# Editing a minibinder against dephospho-CoA kinase

The target is dephospho-CoA kinase from *Desulfotruncus arcticus*.

Target sequence: MRSGKDTVAQYLADIHNFQSFAFADGIRKVCALAFPGMLTQGRKPRKLYQGLGQDLRKYDPEVWIKYTFNEIEAARNKSVIITDMRQPNEYRALRNKGFSIVRVNASHATRLERMRAVGDEFEPADLDHETERHINTFVTDFELWNEGSVEELEIQAEQMLEFLQRRGTPWVA

Starting binder, 82 residues: MKEILKYFEALGKELEKLKKKKGKKEDYKKFAKRFLKARRLLRKYAKKNKDSEDFKKLQKYFKKFVKFIARNKELLKILKKL

The two are predicted to dock like this:
């Protein structure tokens, strides 16, 4: 599902040399190792990702968080963005590491319009997924409003960086 | 590529003029439209030549354009309408 977070992440990568990470990166890597044929058809095996992700959390609820933080440390890049924070333990872990928490807001109508422009197929109920409800309760340091053009969102990303630099925080989620 | 760099250099000179002296609304409108073209050119070139020295020069100019726009309320209003 395409979002304004992807737009912001791509902008920061292209213009400010940010390195993008996702908590799902570890899930994808394990799936690619264990089920290499399932990733070559150009479609995301959503049920496999969800199932494997949940199953391994039974052994360590923070397994994907720990994996991702290890990858960030190994990269040695000071400019890092994590694009898929959704769960309360991810929020707490990012806060504990000193990340700035940022929300990209969009209306249902705006989100549906952008998904149609990209050619994604979905139902309106997908926008009310329980994970999105958790995201709305998190306290943020900065909010972006994805209700106009991509260029307007990118300008807000620059305003975000200027604001966060004054606070001395090097990380963005 | 040399045409793209010349375009960015010209827009950079226009930016410096607007920083030194408050322009007319038409001057800001012109800058905003040229910025949108510069953005399209930068993203197109990035797909082919991200690591080149010329791309790094384009990134430098582009950062200046965006910072100027982000601090200028007239340009922000104009971009919302474009």
């Amino acid at each position: 599902m395409r979002s304004g977070k992807d737009t912001v992440a791509q902008y920061l990568a292209d213009i400010h040399n940010f390195q993008s990470f996702a908590f799902a990166d570890g899930i994808r890597k394990v799936c690619a190792l264990a089920f290499p044929g399932m990733l070559t058809q150009g479609r995301k095996p959503r049920k496999l990702y969800q199932g494997l992700g949940q199953d391994l959390r039974k052994y360590d609820p923070e397994v994907w968080i720990k994996y991702t933080f290890n990858e960030i440390e190994a990269a040695r890049n000071k400019s890092v963005i994590i694009t898929d924070m959704r769960q309360p333990n991810e929020y707490r872990a990012l806060r504990n590491k000193g990340f700035s928490i940022v929300r990209v807001n969009a209306s249902h109508a705006t989100r549906l319009e952008r998904m149609r422009a990209v050619g994604d197929e979905f139902e309106p109920a997908d926008l009310d997924h329980e994970t999105e409800r958790h995201i709305n309760t998190f306290v943020t340091d900065f909010e972006l409003w994805n209700e106009g053009s991509v260029e307007e969102l990118e300008i807000q990303a620059e305003q975000m960086l200027e604001f966060l630099q004054r606070r001395g925080t090097p990380w963005v989620a | 590529m040399k045409e793209i760099l010349k375009y960015f250099e010209a827009l950079g000179k226009e930016l410096e003029k607007l920083k030194k002296k408050k322009g007319k609304k038409e001057d800001y409108k012109k800058f905003a439209k040229r910025f949108l073209k510069a953005r399209r050119l930068l993203r197109k070139y990035a797909k082919k030549n991200k690591d080149s020295e010329d791309f790094k020069k384009l990134q430098k100019y582009f950062k200046k354009f965006v910072k100027f726009i982000a601090r200028n309320k007239e340009l922000l209003k104009i971009l919302k309408k474009l």

All structures and binding changes here are computed predictions, not measurements.

## Histidine in place of Lys80

Should we expect histidine in place of the binder's Lys80 to change binding? Yes, the prediction is much better. The starting design has no reliable placement on the target, whereas this variant docks with His80, on helix 4, lying against the target's Glu152 and hydrogen-bonding to it. The ring may help by offering a polar partner that is less floppy than lysine. This variant becomes the incumbent.

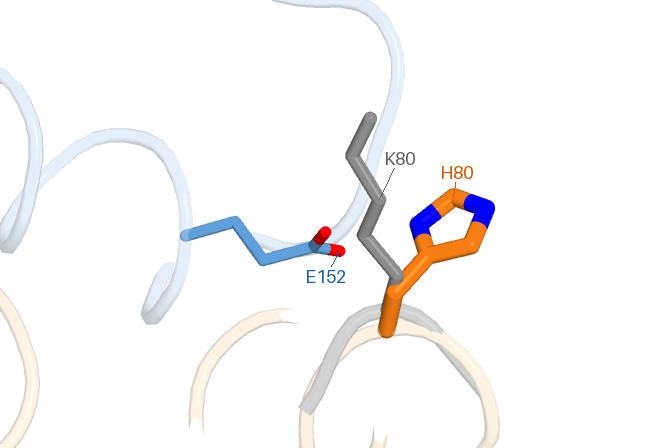
Histidine in place of Lys80 near Glu152, with the old side chain gray, the new one orange and target residues blue. Only one of the repeated predictions is pictured each time, with dashes for its possible hydrogen bonds; the discussion ignores those that don't recur across predictions.

## Tryptophan in place of Arg43, arginine in place of His80

Does tryptophan at 43 with arginine at 80 hold the target more firmly than the incumbent? No, far less firmly in the model. Arg43, on helix 2, sits near the like-charged Arg2 of the target, so replacing it could relieve repulsion. But the His80 bond goes too, and the binder no longer docks convincingly. Either edit could be responsible.

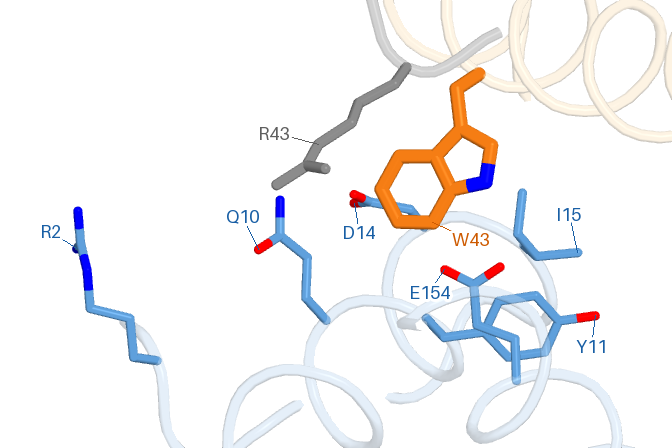
Tryptophan in place of Arg43, with target residues including Arg2, Asp14 and Glu154.

## Tyrosine in place of Val66

What does tyrosine in place of Val66 do to binding strength? It probably weakens it greatly. On helix 3, valine rests against the target's Ile155 and Glu158. Tyrosine keeps both, reaches the target's Tyr11 and Glu154, and hydrogen-bonds to the latter. These extra contacts don't explain the loss, though the ring may be too bulky for the helices to sit comfortably together.

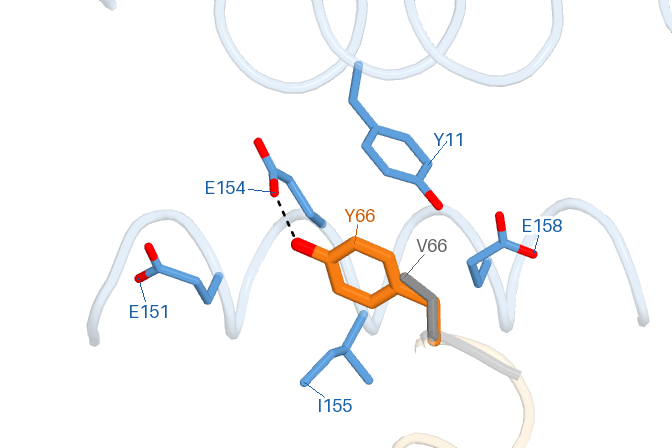
Tyrosine in place of Val66, with the target's Tyr11, Glu154, Ile155 and Glu158.

## Phenylalanine in place of Leu36, arginine in place of Ala70

Should we prioritize phenylalanine at 36 with arginine at 70? No, predicted binding falls steeply. In the incumbent, Leu36 on helix 2 leans on the target's Glu151, while Ala70 on helix 3 lies close enough to the target's Gln159 for a backbone hydrogen bond. With both enlarged, the docking becomes uncertain. Crowding at either site is plausible.

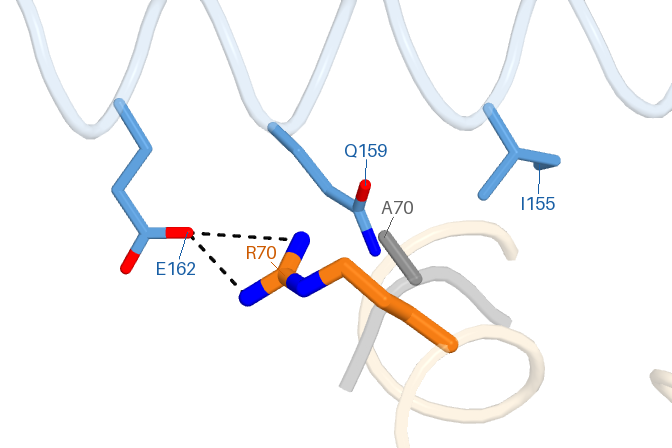
Arginine in place of Ala70, with the target's Ile155, Gln159 and Glu162.

## Alanine in place of Leu76

How is binding affected by alanine in place of Leu76? Very negatively, the model predicts. This helix 4 leucine only grazes the target's Ile155 and Gln159, yet trimming it leaves no dependable complex. Such light contact hardly explains the drop; perhaps the leucine also braces the binder's own helices.

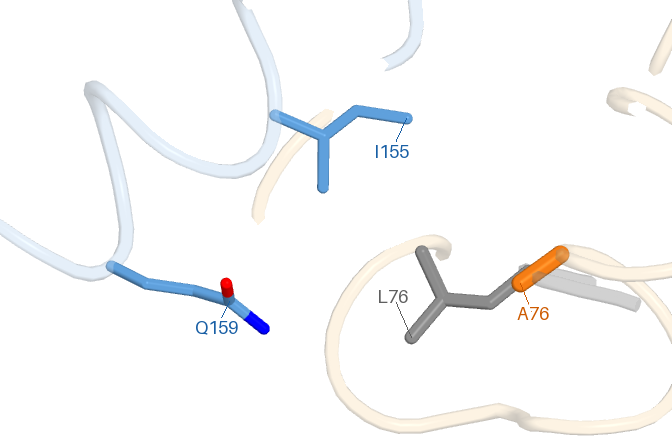
Alanine in place of Leu76, with the target's Ile155 and Gln159.

## Threonine in place of Ile69, glutamate in place of Leu79

With threonine at 69 and glutamate at 79, is the target bound more or less avidly? Far less avidly, by prediction. Ile69, on helix 3, covers the target's Ile155, and Leu79, on helix 4, brushes its Glu152 and Ile155. The variant finds no settled position. It reduces hydrophobic cover and puts an acid near an acid, and either could do the harm.

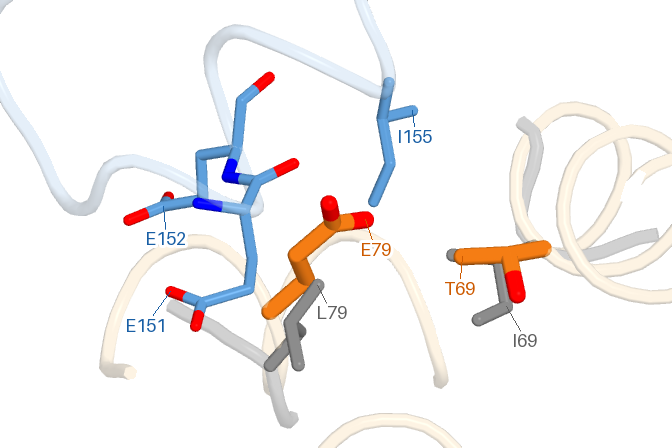
Threonine in place of Ile69 and glutamate in place of Leu79, overlaid on the earlier pose with the target's Glu151, Glu152 and Ile155.

## Lysine in place of Arg43, tryptophan in place of Lys67

Should lysine at 43 with tryptophan at 67 leave binding intact? No, the expected change is much for the worse. Lysine keeps the positive charge near the target's Arg2, while tryptophan replaces a flexible helix 3 side chain that lies along the target's Glu158. The model can no longer place the binder reliably, and the two effects can't be separated.

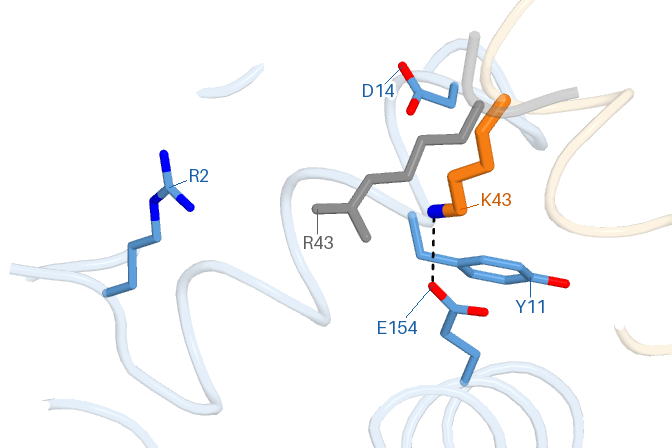
Lysine in place of Arg43, with the target's Arg2, Tyr11, Asp14 and Glu154.

## Tyrosine in place of Leu79

Does tyrosine in place of Leu79 give a firmer hold? No, the modelled hold is far weaker. Leucine only skims the target's Glu152 and Ile155, but with tyrosine no trustworthy arrangement emerges. The site may need leucine's particular size and shape.

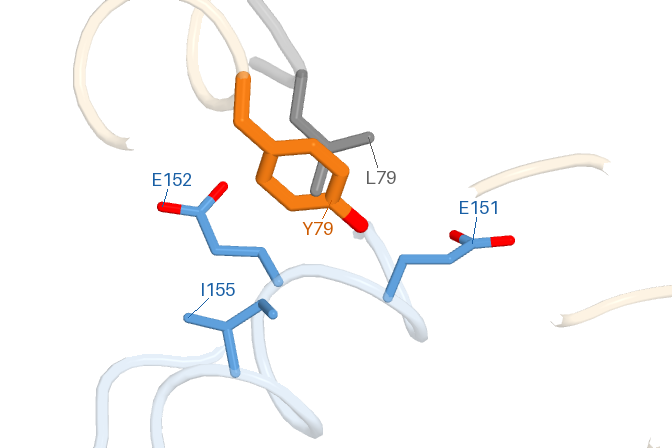
Tyrosine in place of Leu79, with the target's Glu151, Glu152 and Ile155.

## Alanine in place of Val66

What should alanine in place of Val66 do to binding? Probably strengthen it. Alanine gives up the target's Ile155 but still meets its Glu158. Elsewhere, the binder's Leu79 settles against the target's Glu152, and Ala70 stops resting on the target's Gln159. Given tyrosine's result here, a small side chain seems to let the helices seat better. This variant, with His80 and Ala66, is the new incumbent.

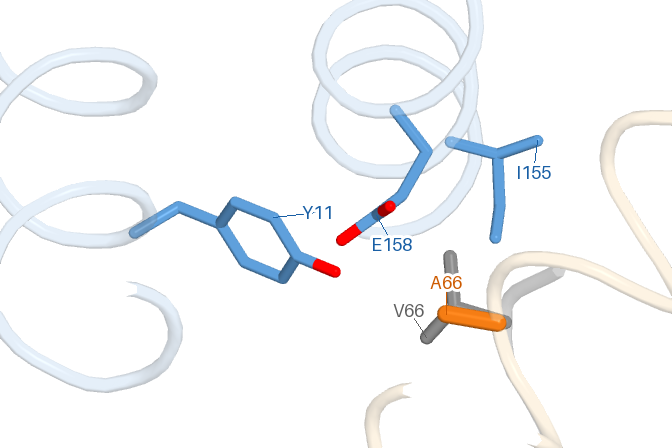
Alanine in place of Val66, with the target's Tyr11, Ile155 and Glu158.

## Threonine in place of Leu79

Is threonine in place of Leu79 worth prioritizing? No, computed binding drops sharply. Leucine now sits against the target's Glu152, and the shorter, more polar threonine leaves the docking in doubt. Since larger tyrosine also fares poorly, this position appears to want a medium-sized aliphatic side chain.

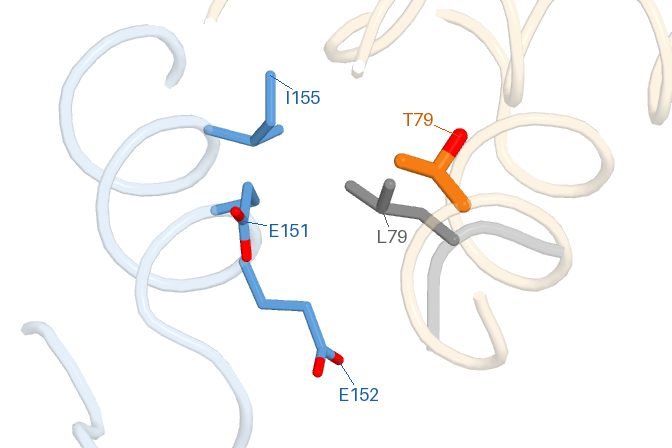
Threonine in place of Leu79, overlaid on the earlier pose with the target's Glu151, Glu152 and Ile155.

## Leucine in place of Gln59

How does leucine in place of Gln59 affect binding? It doesn't, really, in the prediction. This helix 3 glutamine hydrogen-bonds to the target's Asn17 and Asp14 backbone; leucine instead rests on the target's Ile15 and His16. Nearby, the binder's Phe55 takes over Ile15 from Phe62 and Lys63, and Lys50 trades its salt bridge with Asp14 for a backbone hydrogen bond. Gains and losses seem to cancel, and Gln59 stays.

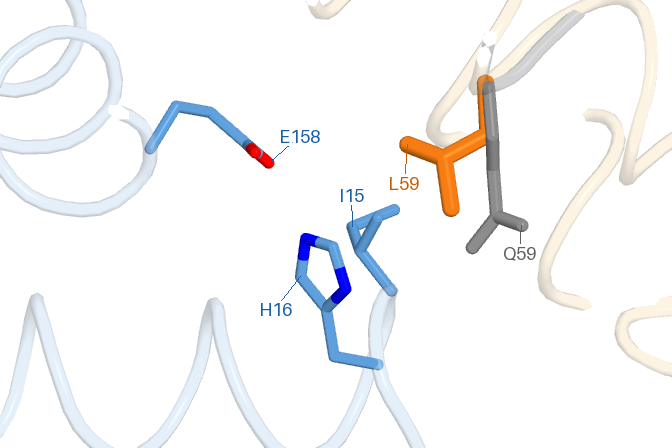
Leucine in place of Gln59, with the old binder overlaid on the new pose and the target's Ile15, His16 and Glu158.

## Glutamine in place of Lys50

Does glutamine in place of Lys50 bind more or less avidly? About equally, the model says. From a binder loop, lysine forms a salt bridge with the target's Asp14 and a hydrogen bond to its Ala13 backbone. Glutamine hardly reaches either, suggesting those bonds add little, perhaps because water competes for them. The incumbent stands.

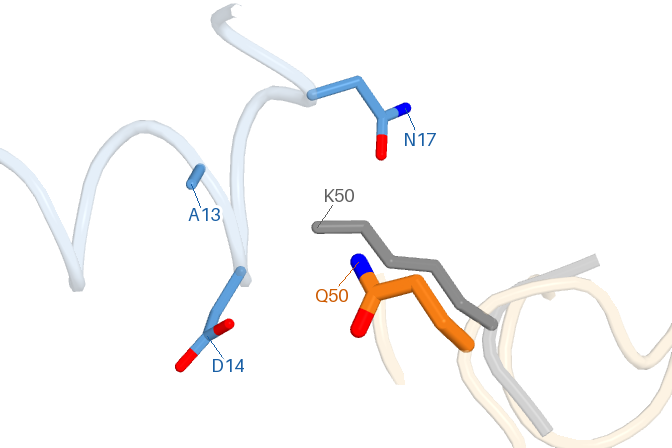
Glutamine in place of Lys50, with the target's Ala13, Asp14 and Asn17.

## Tyrosine in place of Lys63

Should we expect tyrosine in place of Lys63 to change binding? Yes, the prediction is far worse. Lysine, on helix 3, lies across the target's Ile15 and His16, and tyrosine leaves the binder without a clear docking position. A rigid ring may not follow this surface as lysine's flexible stem does.

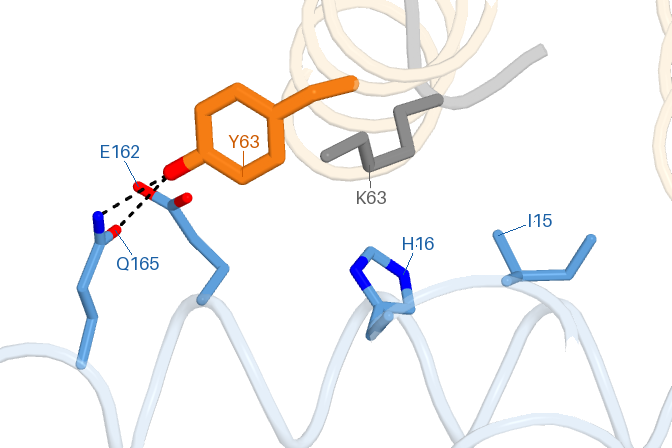
Tyrosine in place of Lys63, with target residues including Ile15 and His16.

## Tyrosine in place of Phe35, serine in place of Lys50

Does tyrosine at 35 with serine at 50 grip more firmly? Yes, more firmly in the model. Tyrosine, on helix 2, keeps phenylalanine's contact with the target's Ile155, while serine makes no lasting target contact. The binder's Arg39 leaves the target's Glu151 to pair with Asp14, the acid Lys50 vacates, and Arg43 picks up Glu151. This exchange of salt bridges may explain the gain, though neither edit can be credited alone. Both join the incumbent.

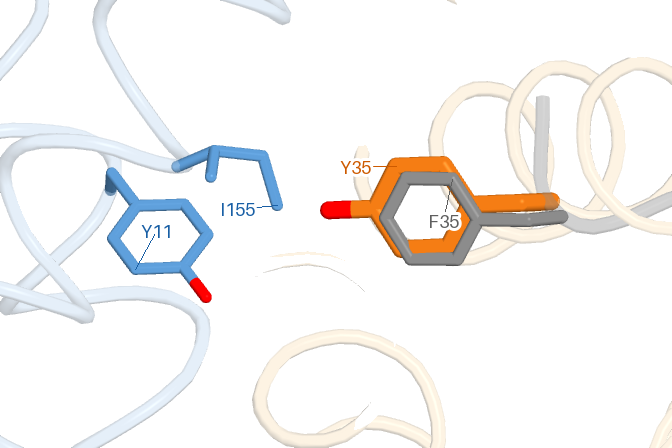
Tyrosine in place of Phe35, with the target's Tyr11 and Ile155.

## Leucine in place of Ala70

What would leucine in place of Ala70 do to binding strength? Probably weaken it severely. Alanine nestles against the target's Glu158, with its backbone bonded to the target's Gln159. Leucine yields no credible complex, suggesting too little room here, which also fits the earlier variant carrying arginine.

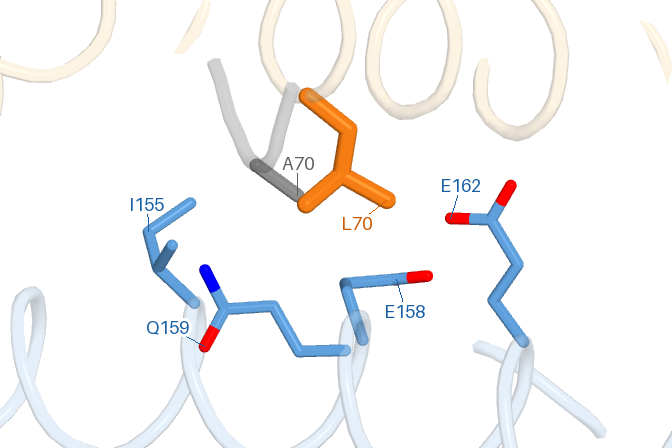
Leucine in place of Ala70, with the target's Ile155, Glu158, Gln159 and Glu162.

## Histidine in place of Lys63

Should histidine in place of Lys63 be a priority? No, predicted binding falls a long way. Histidine keeps the target's His16 but misses Ile15. The binder's Arg39 shifts back to the target's Glu151, Arg43 moves to the target's Asp14, and Lys67 loses the target's Glu158. As with tyrosine, a ring seems a poor substitute for a long, charged chain.

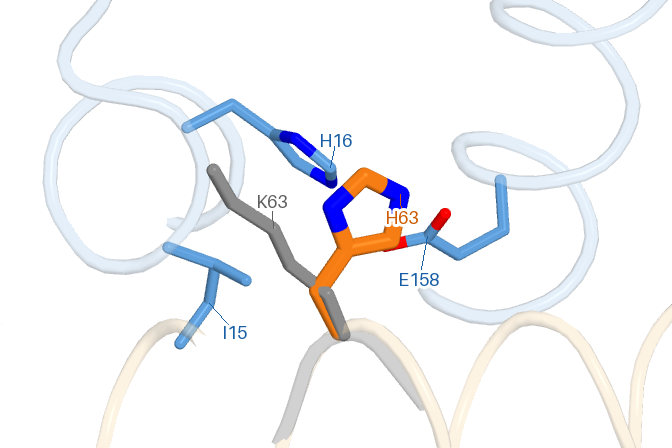
Histidine in place of Lys63, with the target's Ile15, His16 and Glu158.

## Phenylalanine in place of Leu36

How is binding affected by phenylalanine alone in place of Leu36? Very negatively, by prediction. The ring still touches the target's Glu151, but the binder's Arg43 loses its salt bridge to that residue, and Leu79 comes off the target's Glu152. The added bulk probably disturbs its neighbors.

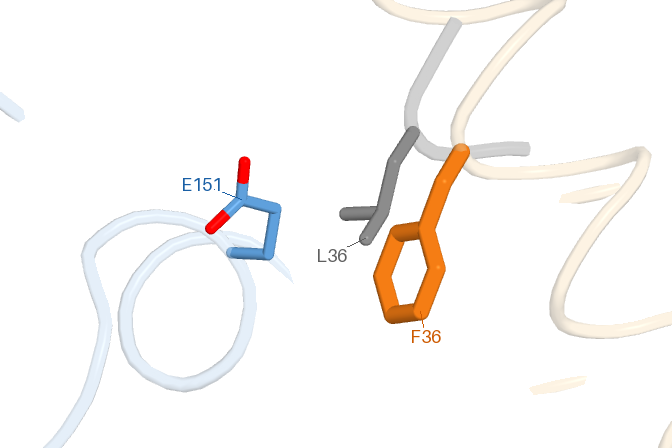
Phenylalanine in place of Leu36, with the target's Glu151.

## Arginine in place of Lys67

Does arginine in place of Lys67 bind more or less avidly? The model has it about equal. Lysine lies along the target's Glu158, whereas arginine reaches its Glu162 and forms a salt bridge. One acidic partner seems as good as the other, so Lys67 stays.

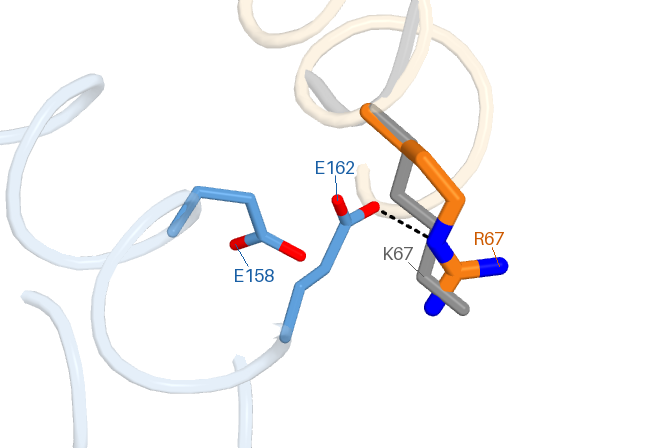
Arginine in place of Lys67, with the target's Glu158 and Glu162.

## The resulting design

The best design carries Tyr35, Ser50, Ala66 and His80. It docks with confidence and is predicted to bind far better than the starting binder.

Final sequence: MKEILKYFEALGKELEKLKKKKGKKEDYKKFAKRYLKARRLLRKYAKKNSDSEDFKKLQKYFKKFAKFIARNKELLKILHKL

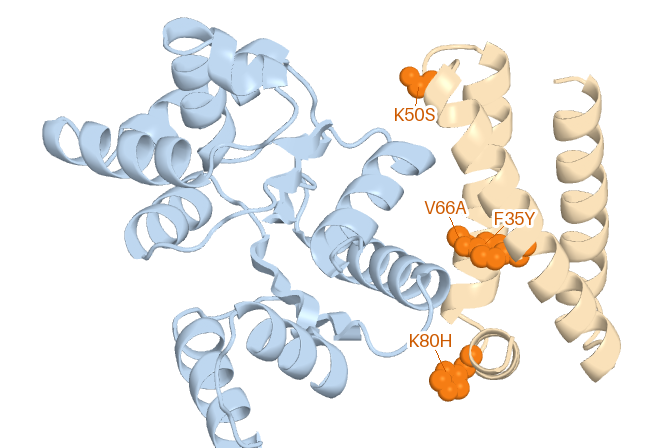
The final complex, with the target pale blue, the binder pale orange and the changed side chains as orange spheres.

## What this target wants

The predictions favor hydrophobic cover over a largely helical patch, ringed by partners for its acids. The binder's Tyr35 and Ile69 cover the target's Ile155, while Leu42, Phe62 and Lys63 cover its Ile15. The binder's Arg39 and Arg43 pair with the target's Asp14, Glu151 and Glu154, Arg71 pairs with Glu162, and His80 hydrogen-bonds to Glu152.

On the binder, the predictions prefer alanine at 66 and 70, leucine at 36, 76 and 79, and a flexible lysine at 63. There is more freedom at 50, where a salt bridge is dispensable, at 59, which takes glutamine or leucine, and at 67, which takes lysine or arginine. They argue against extra bulk at 36, 66, 70 and 79, rings at 63, and trimming the helix 4 leucines, however lightly those appear to touch the target.